The target was an acyl-CoA thioesterase from Bacillota, a member of the enzyme family that hydrolyses acyl-CoA thioesters. Its binding site combined a helix, the loop leading into it and a neighbouring stretch of β-strand.

Target sequence: MIMTKRWQDSYTEQVQILMPEHINGANRLFGGRLLSWIDVVAAVTARRHSGYDVTTACVDHLQFLGPAHMNDTVLLTGRITWTGRTSMEVRVDTYTETRGVRKHVNRAYLVMVAIDENETPVKVPSLLIETEEDKAEWEAAEKRKEERNRKRAEG

Starting design, a 69-residue minibinder: MLTAAEEAQVRAYRTMYEIVLDAWRRGLSTDEDLEWFVGWLDDRDLPPPLRELAARFRAEARRLIRARR

Backbone model:
């Protein structure tokens, strides 16, 4: 088993063309379709990092930042930002693309847990921190984790 | 009895449903969008506790849609 990986080793892209069945009555991609695509991209990214099946443990900071319309090309990207022992945080970015111009319309952070065939959590490779950007992403992920833990303790 | 992993997954799916339901309540999505999502969730190959949860979400969504008509 590889003990340390770069986020680039598991980076994932998914491309869709928005079709009538993807668009709501306000002529926008919203709600459950986008969320299902985000979950899949996060899962594939986490499977690539861990080498195991994964399950979604947390959906955090999901916000719709802008519109997407019929016939837009939609790009979703996934990258690992942080790892624990059995868990991984994946940042999923959603863009629209028209004539090569890319507009950022959504960012979400999901926590994925690697599991074996008995659905028992398994250890994942560590994440190699190579750049200042990597370090900033790791530190931001730790703050998100701390905030989640604080809110659960208050509840 | 749920394992720790199953409990986390239950919380995550509940969060997903709440996001989708909130969008529907605010008029940002259609009855069809809500029905699609709960159907997608229910059709996943899930452990028994999560299958039961997905079925409850689907039943609730159908009831809410009917009440709004």

Every structure and every change in binding described here was calculated, and none was measured.

The binder met the site mainly with its first two helices and the loop between them. Each variant was built on the best design so far, called the reference, and compared with it.

The first variant changed A to G at position 5 and R to A at position 11, both in the binder's first helix. A5 had grazed the target's E119 and P121, and R11 had sat near the like charge of the target's R152. Computed binding stayed about level, and the starting design remained the reference. Neither new residue held a steady contact, though the binder's P47 now rested on the target's E119. Removing a possible repulsion had brought no evident benefit.

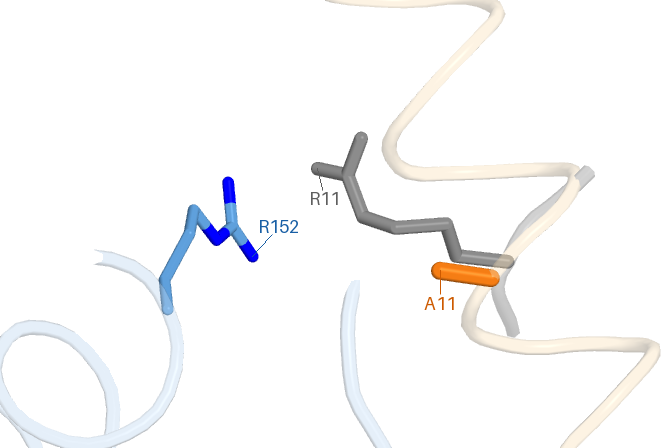
R to A at position 11 beside the target's R152, with the old side chain gray, the new one orange and target residues blue. Only one of the repeated predictions is pictured each time, with dashes for its possible hydrogen bonds; the text goes by what most predictions agree on, which may be fewer bonds.

Next came Q to R at position 9 and F to Q at position 37. Q9, in the first helix, had packed against the target's T55 and hydrogen-bonded to it, while F37, in the second, had lain on the target's G32 and L35. Computed binding fell sharply, and the edits were dropped. The variant had no reliable placement on the target. Glycine leaves a helix surface open for a flat ring to cover, so losing the phenyl ring was a plausible cause, as was disturbing the hydrogen bond.

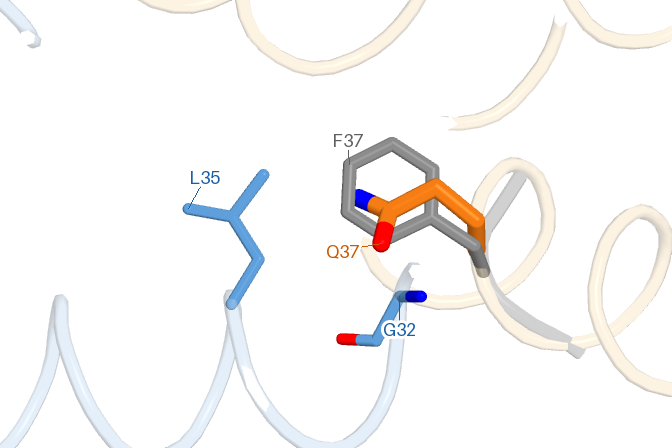
F to Q at position 37, overlaid on the reference pose, with the target's G32 and L35.

Another variant changed I to V at position 19 and F to V at position 37. I19, in the first helix, had touched the target's L62, and F37 had covered its G32 and L35. The result was a large drop in computed binding, with no dependable pose. Both edits kept the side chains nonpolar but shortened them, which suggested that hydrophobicity without the right reach and shape was insufficient.

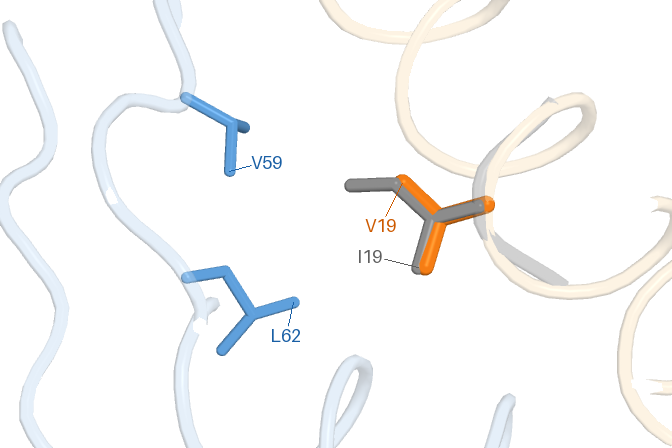
I to V at position 19, overlaid on the reference pose, with the target's V59 and L62.

A to Y at position 8 was paired with F to N at position 37. The small A8 had rested on the target's A57, and F37 on its G32 and L35. Computed binding went far down, and the binder's position became uncertain. Tyrosine may have crowded a close approach to the strand, while asparagine offered little nonpolar surface in place of the ring.

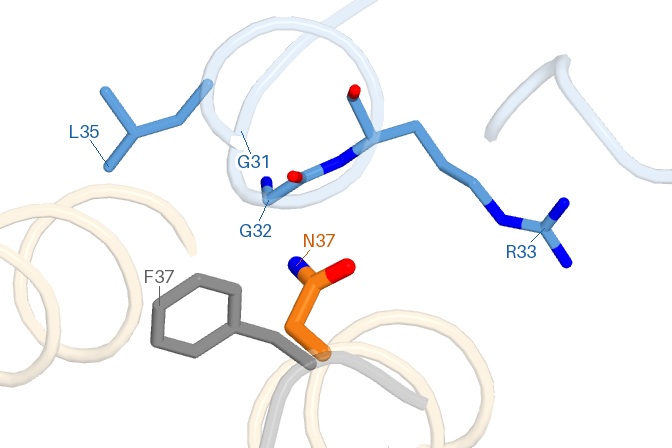
F to N at position 37, overlaid on the reference pose, with the target's G31, G32, R33 and L35.

Two first-helix edits followed, A to V at position 12 and V to I at position 20. A12 had fitted against the target's T56 and A57, and V20 against its G32. Computed binding went down, so the reference stood. No trustworthy pose emerged. Each edit added only a little bulk, so at least one of these spots probably had little room to spare. Valine also suits a helix less well than alanine does.

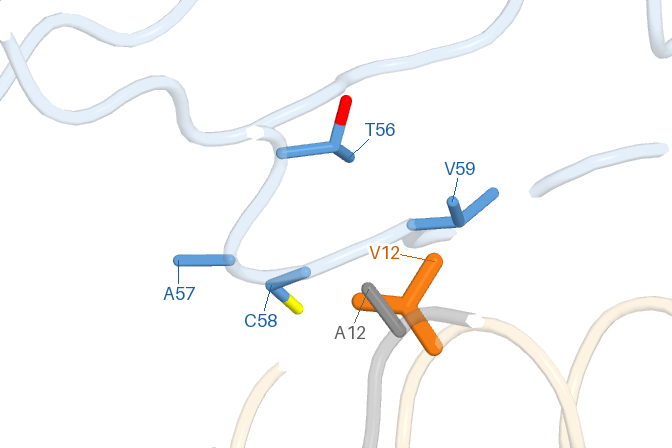
A to V at position 12, with the target's T56, A57, C58 and V59.

The next variant carried Q to T at position 9 and D to Y at position 33. Q9 had hydrogen-bonded to the target's T55, and D33, in the second helix, had leaned on the target's N24. A steep loss of computed binding followed, without a settled pose. Threonine may have been too short to keep the bond, or tyrosine too bulky beside the target's loop.

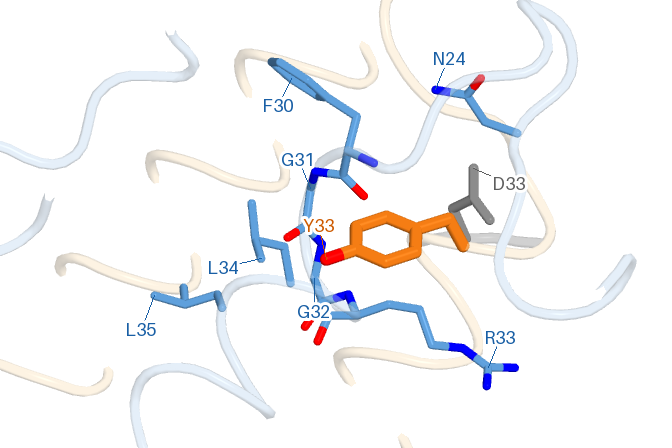
D to Y at position 33, overlaid on the reference pose, with the target's N24 and the stretch from F30 to L35.

Q to Y at position 9 then came with I to E at position 19, replacing the residues that had met the target's T55 and L62, respectively. Computed binding dropped heavily, and the variant could not be placed with confidence. A carboxylate beside leucine risks losing its water without gaining a partner, and a rigid tyrosine may not reproduce glutamine's hydrogen bond. Either could have been responsible.

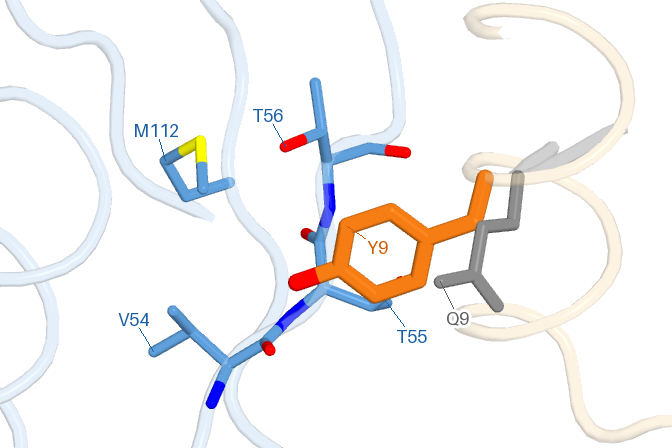
Q to Y at position 9, overlaid on the reference pose, with the target's V54, T55, T56 and M112.

A further variant made the edits A to G at position 8 and F to K at position 37. A8 had touched the target's A57, and F37 its G32 and L35. This pair sent computed binding far down and left the pose unresolved. Glycine removes a packing methyl group and loosens a helix, while lysine brought a flexible, charged chain to a nonpolar patch. Both may have contributed.

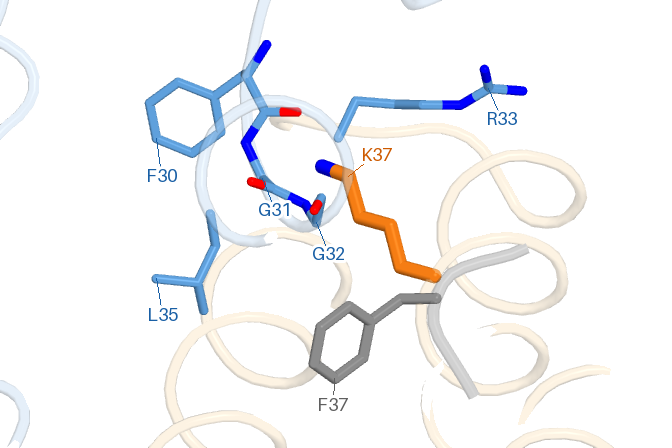
F to K at position 37, overlaid on the reference pose, with the target's F30, G31, G32, R33 and L35.

In the second helix, F to W at position 37 was combined with W to V at position 40. F37 had lain on the target's G32 and L35, and W40 on its S36. Computed binding declined greatly, with no credible pose. Keeping an aromatic ring at 37 was therefore not enough in this pairing. The larger indole may have fitted poorly, or valine may have left the target's helix uncovered.

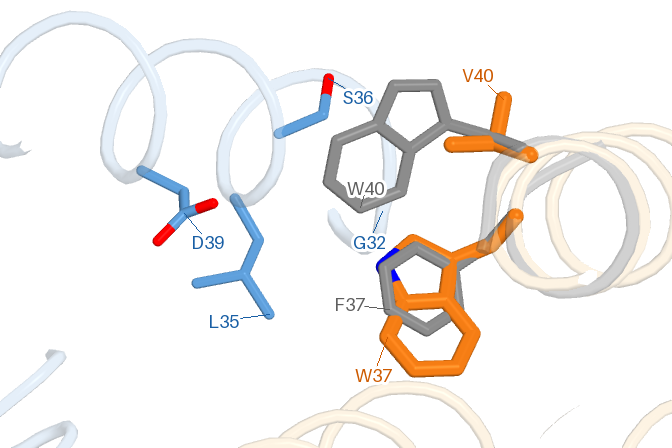
F to W at position 37 and W to V at position 40, overlaid on the reference pose, with the target's G32, L35, S36 and D39.

The first helix next received E to H at position 6 and T to Y at position 15. E6 had been close to the like charge of the target's E119, and T15 had only brushed its V59. Computed binding hardly moved, and neither edit was kept. H6 hydrogen-bonded to E119 and Y15 packed on V59, while the binder's M16 lost touch with the target's T56. The gains may have been offset by that loss, or been too exposed to matter.

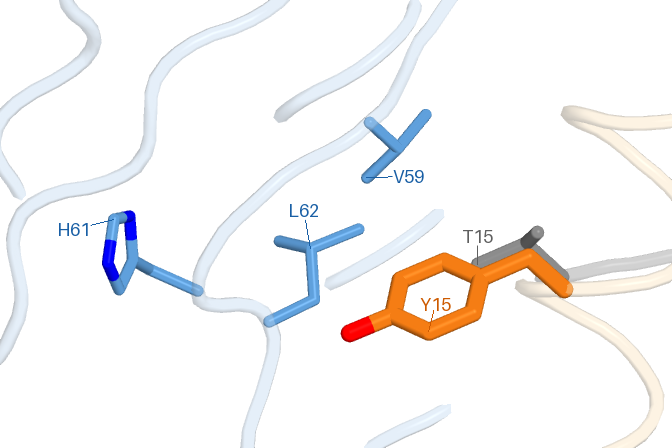
T to Y at position 15, with the target's V59, H61 and L62.

M to F at position 16 was tried with F to D at position 37. M16, in the first helix, had nestled among the target's L35, D39, T56 and V59, with F37 sharing L35 and covering G32. Computed binding plunged, and no reliable pose remained. A stiff ring may not have fitted where methionine could bend, and aspartate put a charge against nonpolar surface. Every replacement of F37 had now accompanied a large loss, which implicated that residue, although none had been made alone.

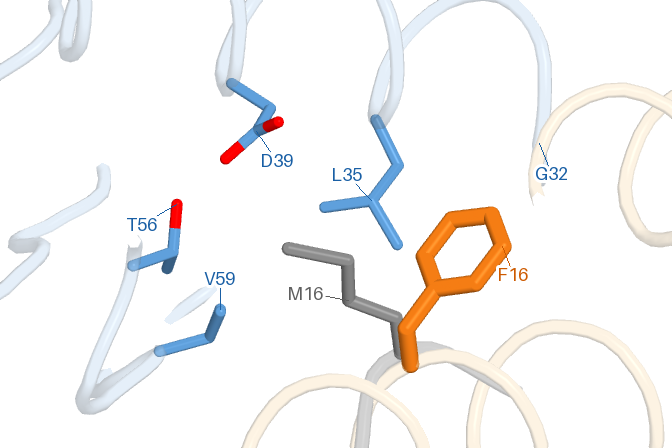
M to F at position 16, overlaid on the reference pose, with the target's G32, L35, D39, T56 and V59.

The following variant changed A to E at position 23, late in the first helix, and L to E at position 28, in the binder's connecting loop. Both old residues had packed on the target's F30, and the backbone of L28 had hydrogen-bonded to the target's N24. Computed binding rose sharply, and this variant became the reference.

The binder's E23 still packed on F30 and added hydrogen bonds to the target's N24 and G31 backbone. Its E28 kept the bond to N24, formed a salt bridge with the target's R28, packed on A26, and bonded backbone to backbone with G25 and A26. Nearby packing shifted: the binder's I19 reached the target's L35 as M16 left L35 and T56, and F37 traded L35 for F30. The target's loop offered hydrogen-bond donors and a positive charge, which probably explains why carboxylates suited it, though the credit belonged to the pair.

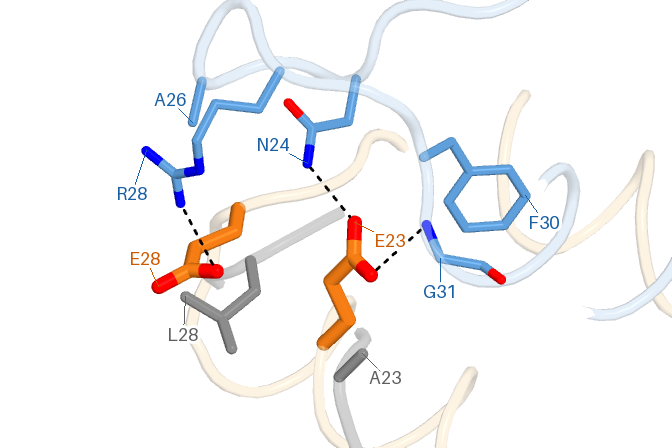
L to E at position 28 and A to E at position 23, with the target's N24, A26, R28, F30 and G31.

With both glutamates in place, the next edits were A to L at position 5 and D to Q at position 33. In this reference A5 had no lasting contact, and D33 lay against the target's N24 and F30. Computed binding went up, and both edits were carried into a new reference.

L5 packed on the target's T55, V113 and P121, a largely nonpolar patch that alanine seemed too short to fill. The binder's Q33 kept the old packing and hydrogen-bonded to the backbone of the target's E21 and I23. Glutamine is longer than aspartate and can donate to backbone carbonyls, which likely suited this spot. Among other shifts, the binder's M16 regained the target's L35 but left D39, I19 moved from L62 to H61, and E28 lost its bond to N24. The shares of the two edits could not be separated.

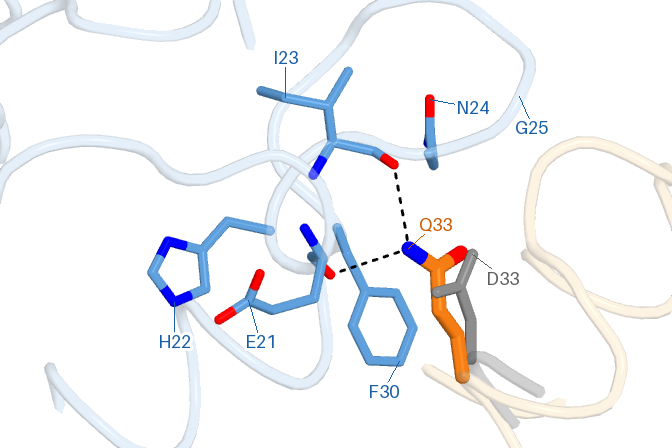
D to Q at position 33, with the target's E21, H22, I23, N24, G25 and F30.

A to P at position 4 was then joined by Q to E at position 9. A4 had made no steady contact, whereas Q9 still packed on and hydrogen-bonded to the target's T55. Computed binding was essentially unchanged, and the reference was retained. P4 stayed clear of the target, and E9 kept both interactions with T55. Glutamate has nearly the shape of glutamine, unlike the arginine, threonine and tyrosine tried earlier, which suggested that geometry mattered here.

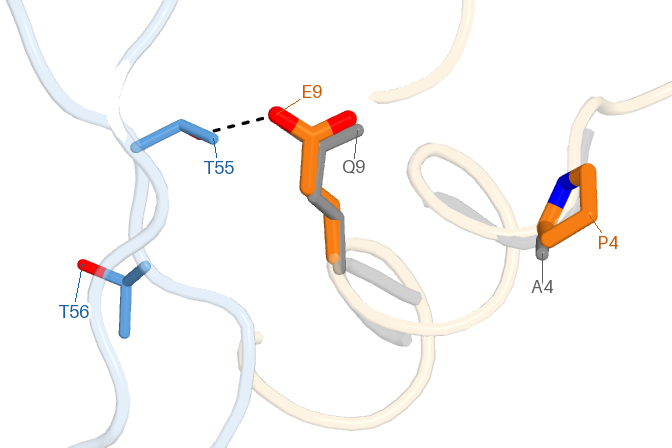
Q to E at position 9 and A to P at position 4, with the target's T55 and T56.

Another pair was L to D at position 5 and A to G at position 8. L5 had covered the target's T55, V113 and P121, and A8 had rested on its A57. Computed binding decreased, and the pair was discarded. D5 merely skimmed P121 and G8 scarcely met A57. Farther off, the binder's E28 lost its salt bridge and I19 its contact with the target's H61. Stripping nonpolar packing from one end of the helix may have loosened the wider interface.

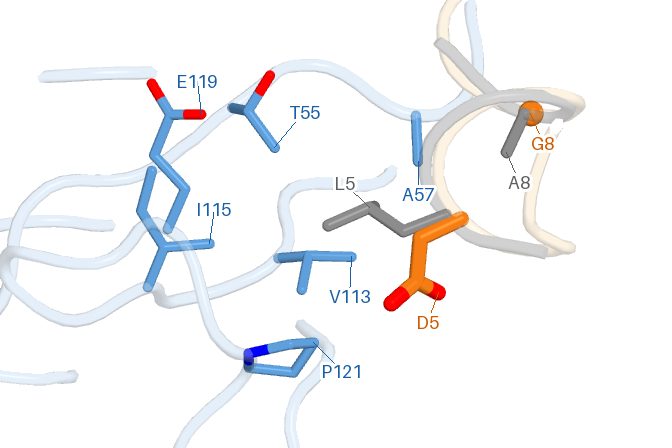
L to D at position 5 and A to G at position 8, with the target's T55, A57, V113, I115, E119 and P121.

M to R at position 16 came with E to M at position 28. M16 had packed on the target's L35 and V59, while E28 had held its G25 backbone, A26 and R28. Computed binding went down by a wide margin, leaving the reference in place. R16 formed a salt bridge with the target's D39 and packed on T56 and V59, but no longer on L35. M28 kept the G25 and A26 contacts and bonded to N24 through its backbone, but could not pair with R28. The binder's Q33 also lost its bond to the target's E21. The new salt bridge apparently could not repay these losses and the likely cost of partly burying arginine.

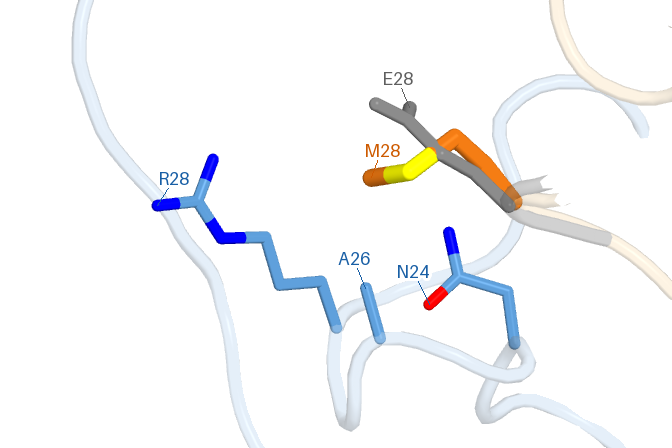
E to M at position 28, with the target's N24, A26 and R28.

E to R at position 7 was combined with Q to E at position 9. E7 had no regular contact with the target, and Q9 was bonded to its T55. Computed binding held roughly steady, and the edits were not adopted. R7 found no partner, E9 again preserved the packing and hydrogen bond, and the binder's I19 slid from the target's H61 to L62. A charge reversal away from the interface seemed to matter little.

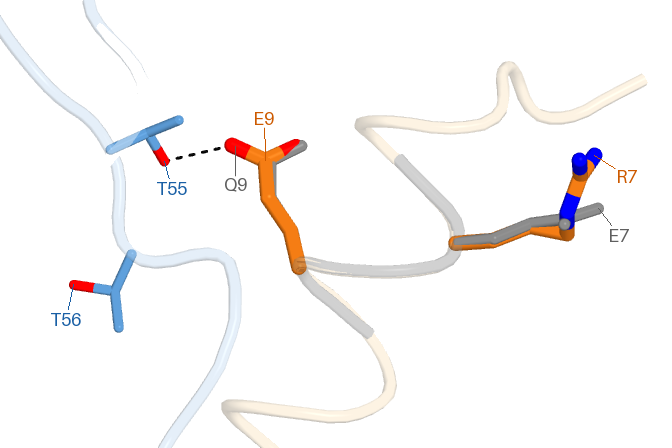
Q to E at position 9 and E to R at position 7, with the target's T55 and T56.

The best design overall thus carried A to L at position 5, A to E at position 23, L to E at position 28 and D to Q at position 33. Its computed binding was far above that of the start, and its interface was predicted with confidence.

Final design: MLTALEEAQVRAYRTMYEIVLDEWRRGESTDEQLEWFVGWLDDRDLPPPLRELAARFRAEARRLIRARR

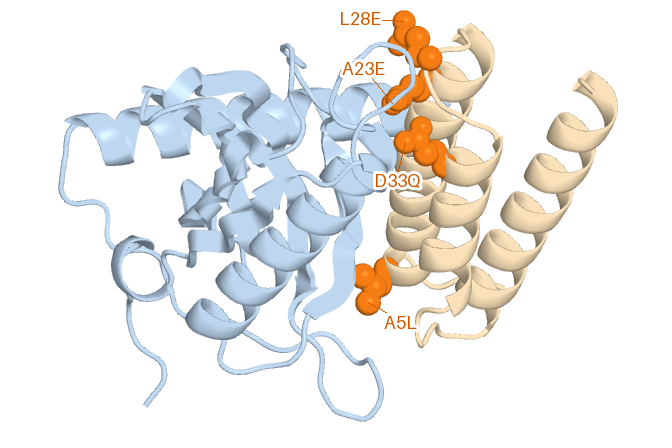
The whole final complex, with the target pale blue, the binder pale orange and the side chains that differ from the start as orange spheres.

Within the limits of paired edits, the predictions favored polar partners for the target's loop: glutamate at binder position 23 for N24 and G31, glutamate at 28 for R28, and glutamine at 33 for the backbone of E21 and I23. Along the target's strands, they favored leucine at binder position 5, alanine at 8 and 12, and glutamine or glutamate at 9 to bond with T55.

Between those regions, the predictions favored keeping the binder's nonpolar M16, I19, V20, F37 and W40, with phenylalanine at 37 lying over the target's F30 and G32. Binder positions 4, 6, 7, 11 and 15 appeared tolerant of the edits tried. The things to avoid were replacing F37, putting charges at 5, 16 or 19, adding bulk at 8, 12 or 20, placing glycine at 8, and giving up the acidic side chain at 28.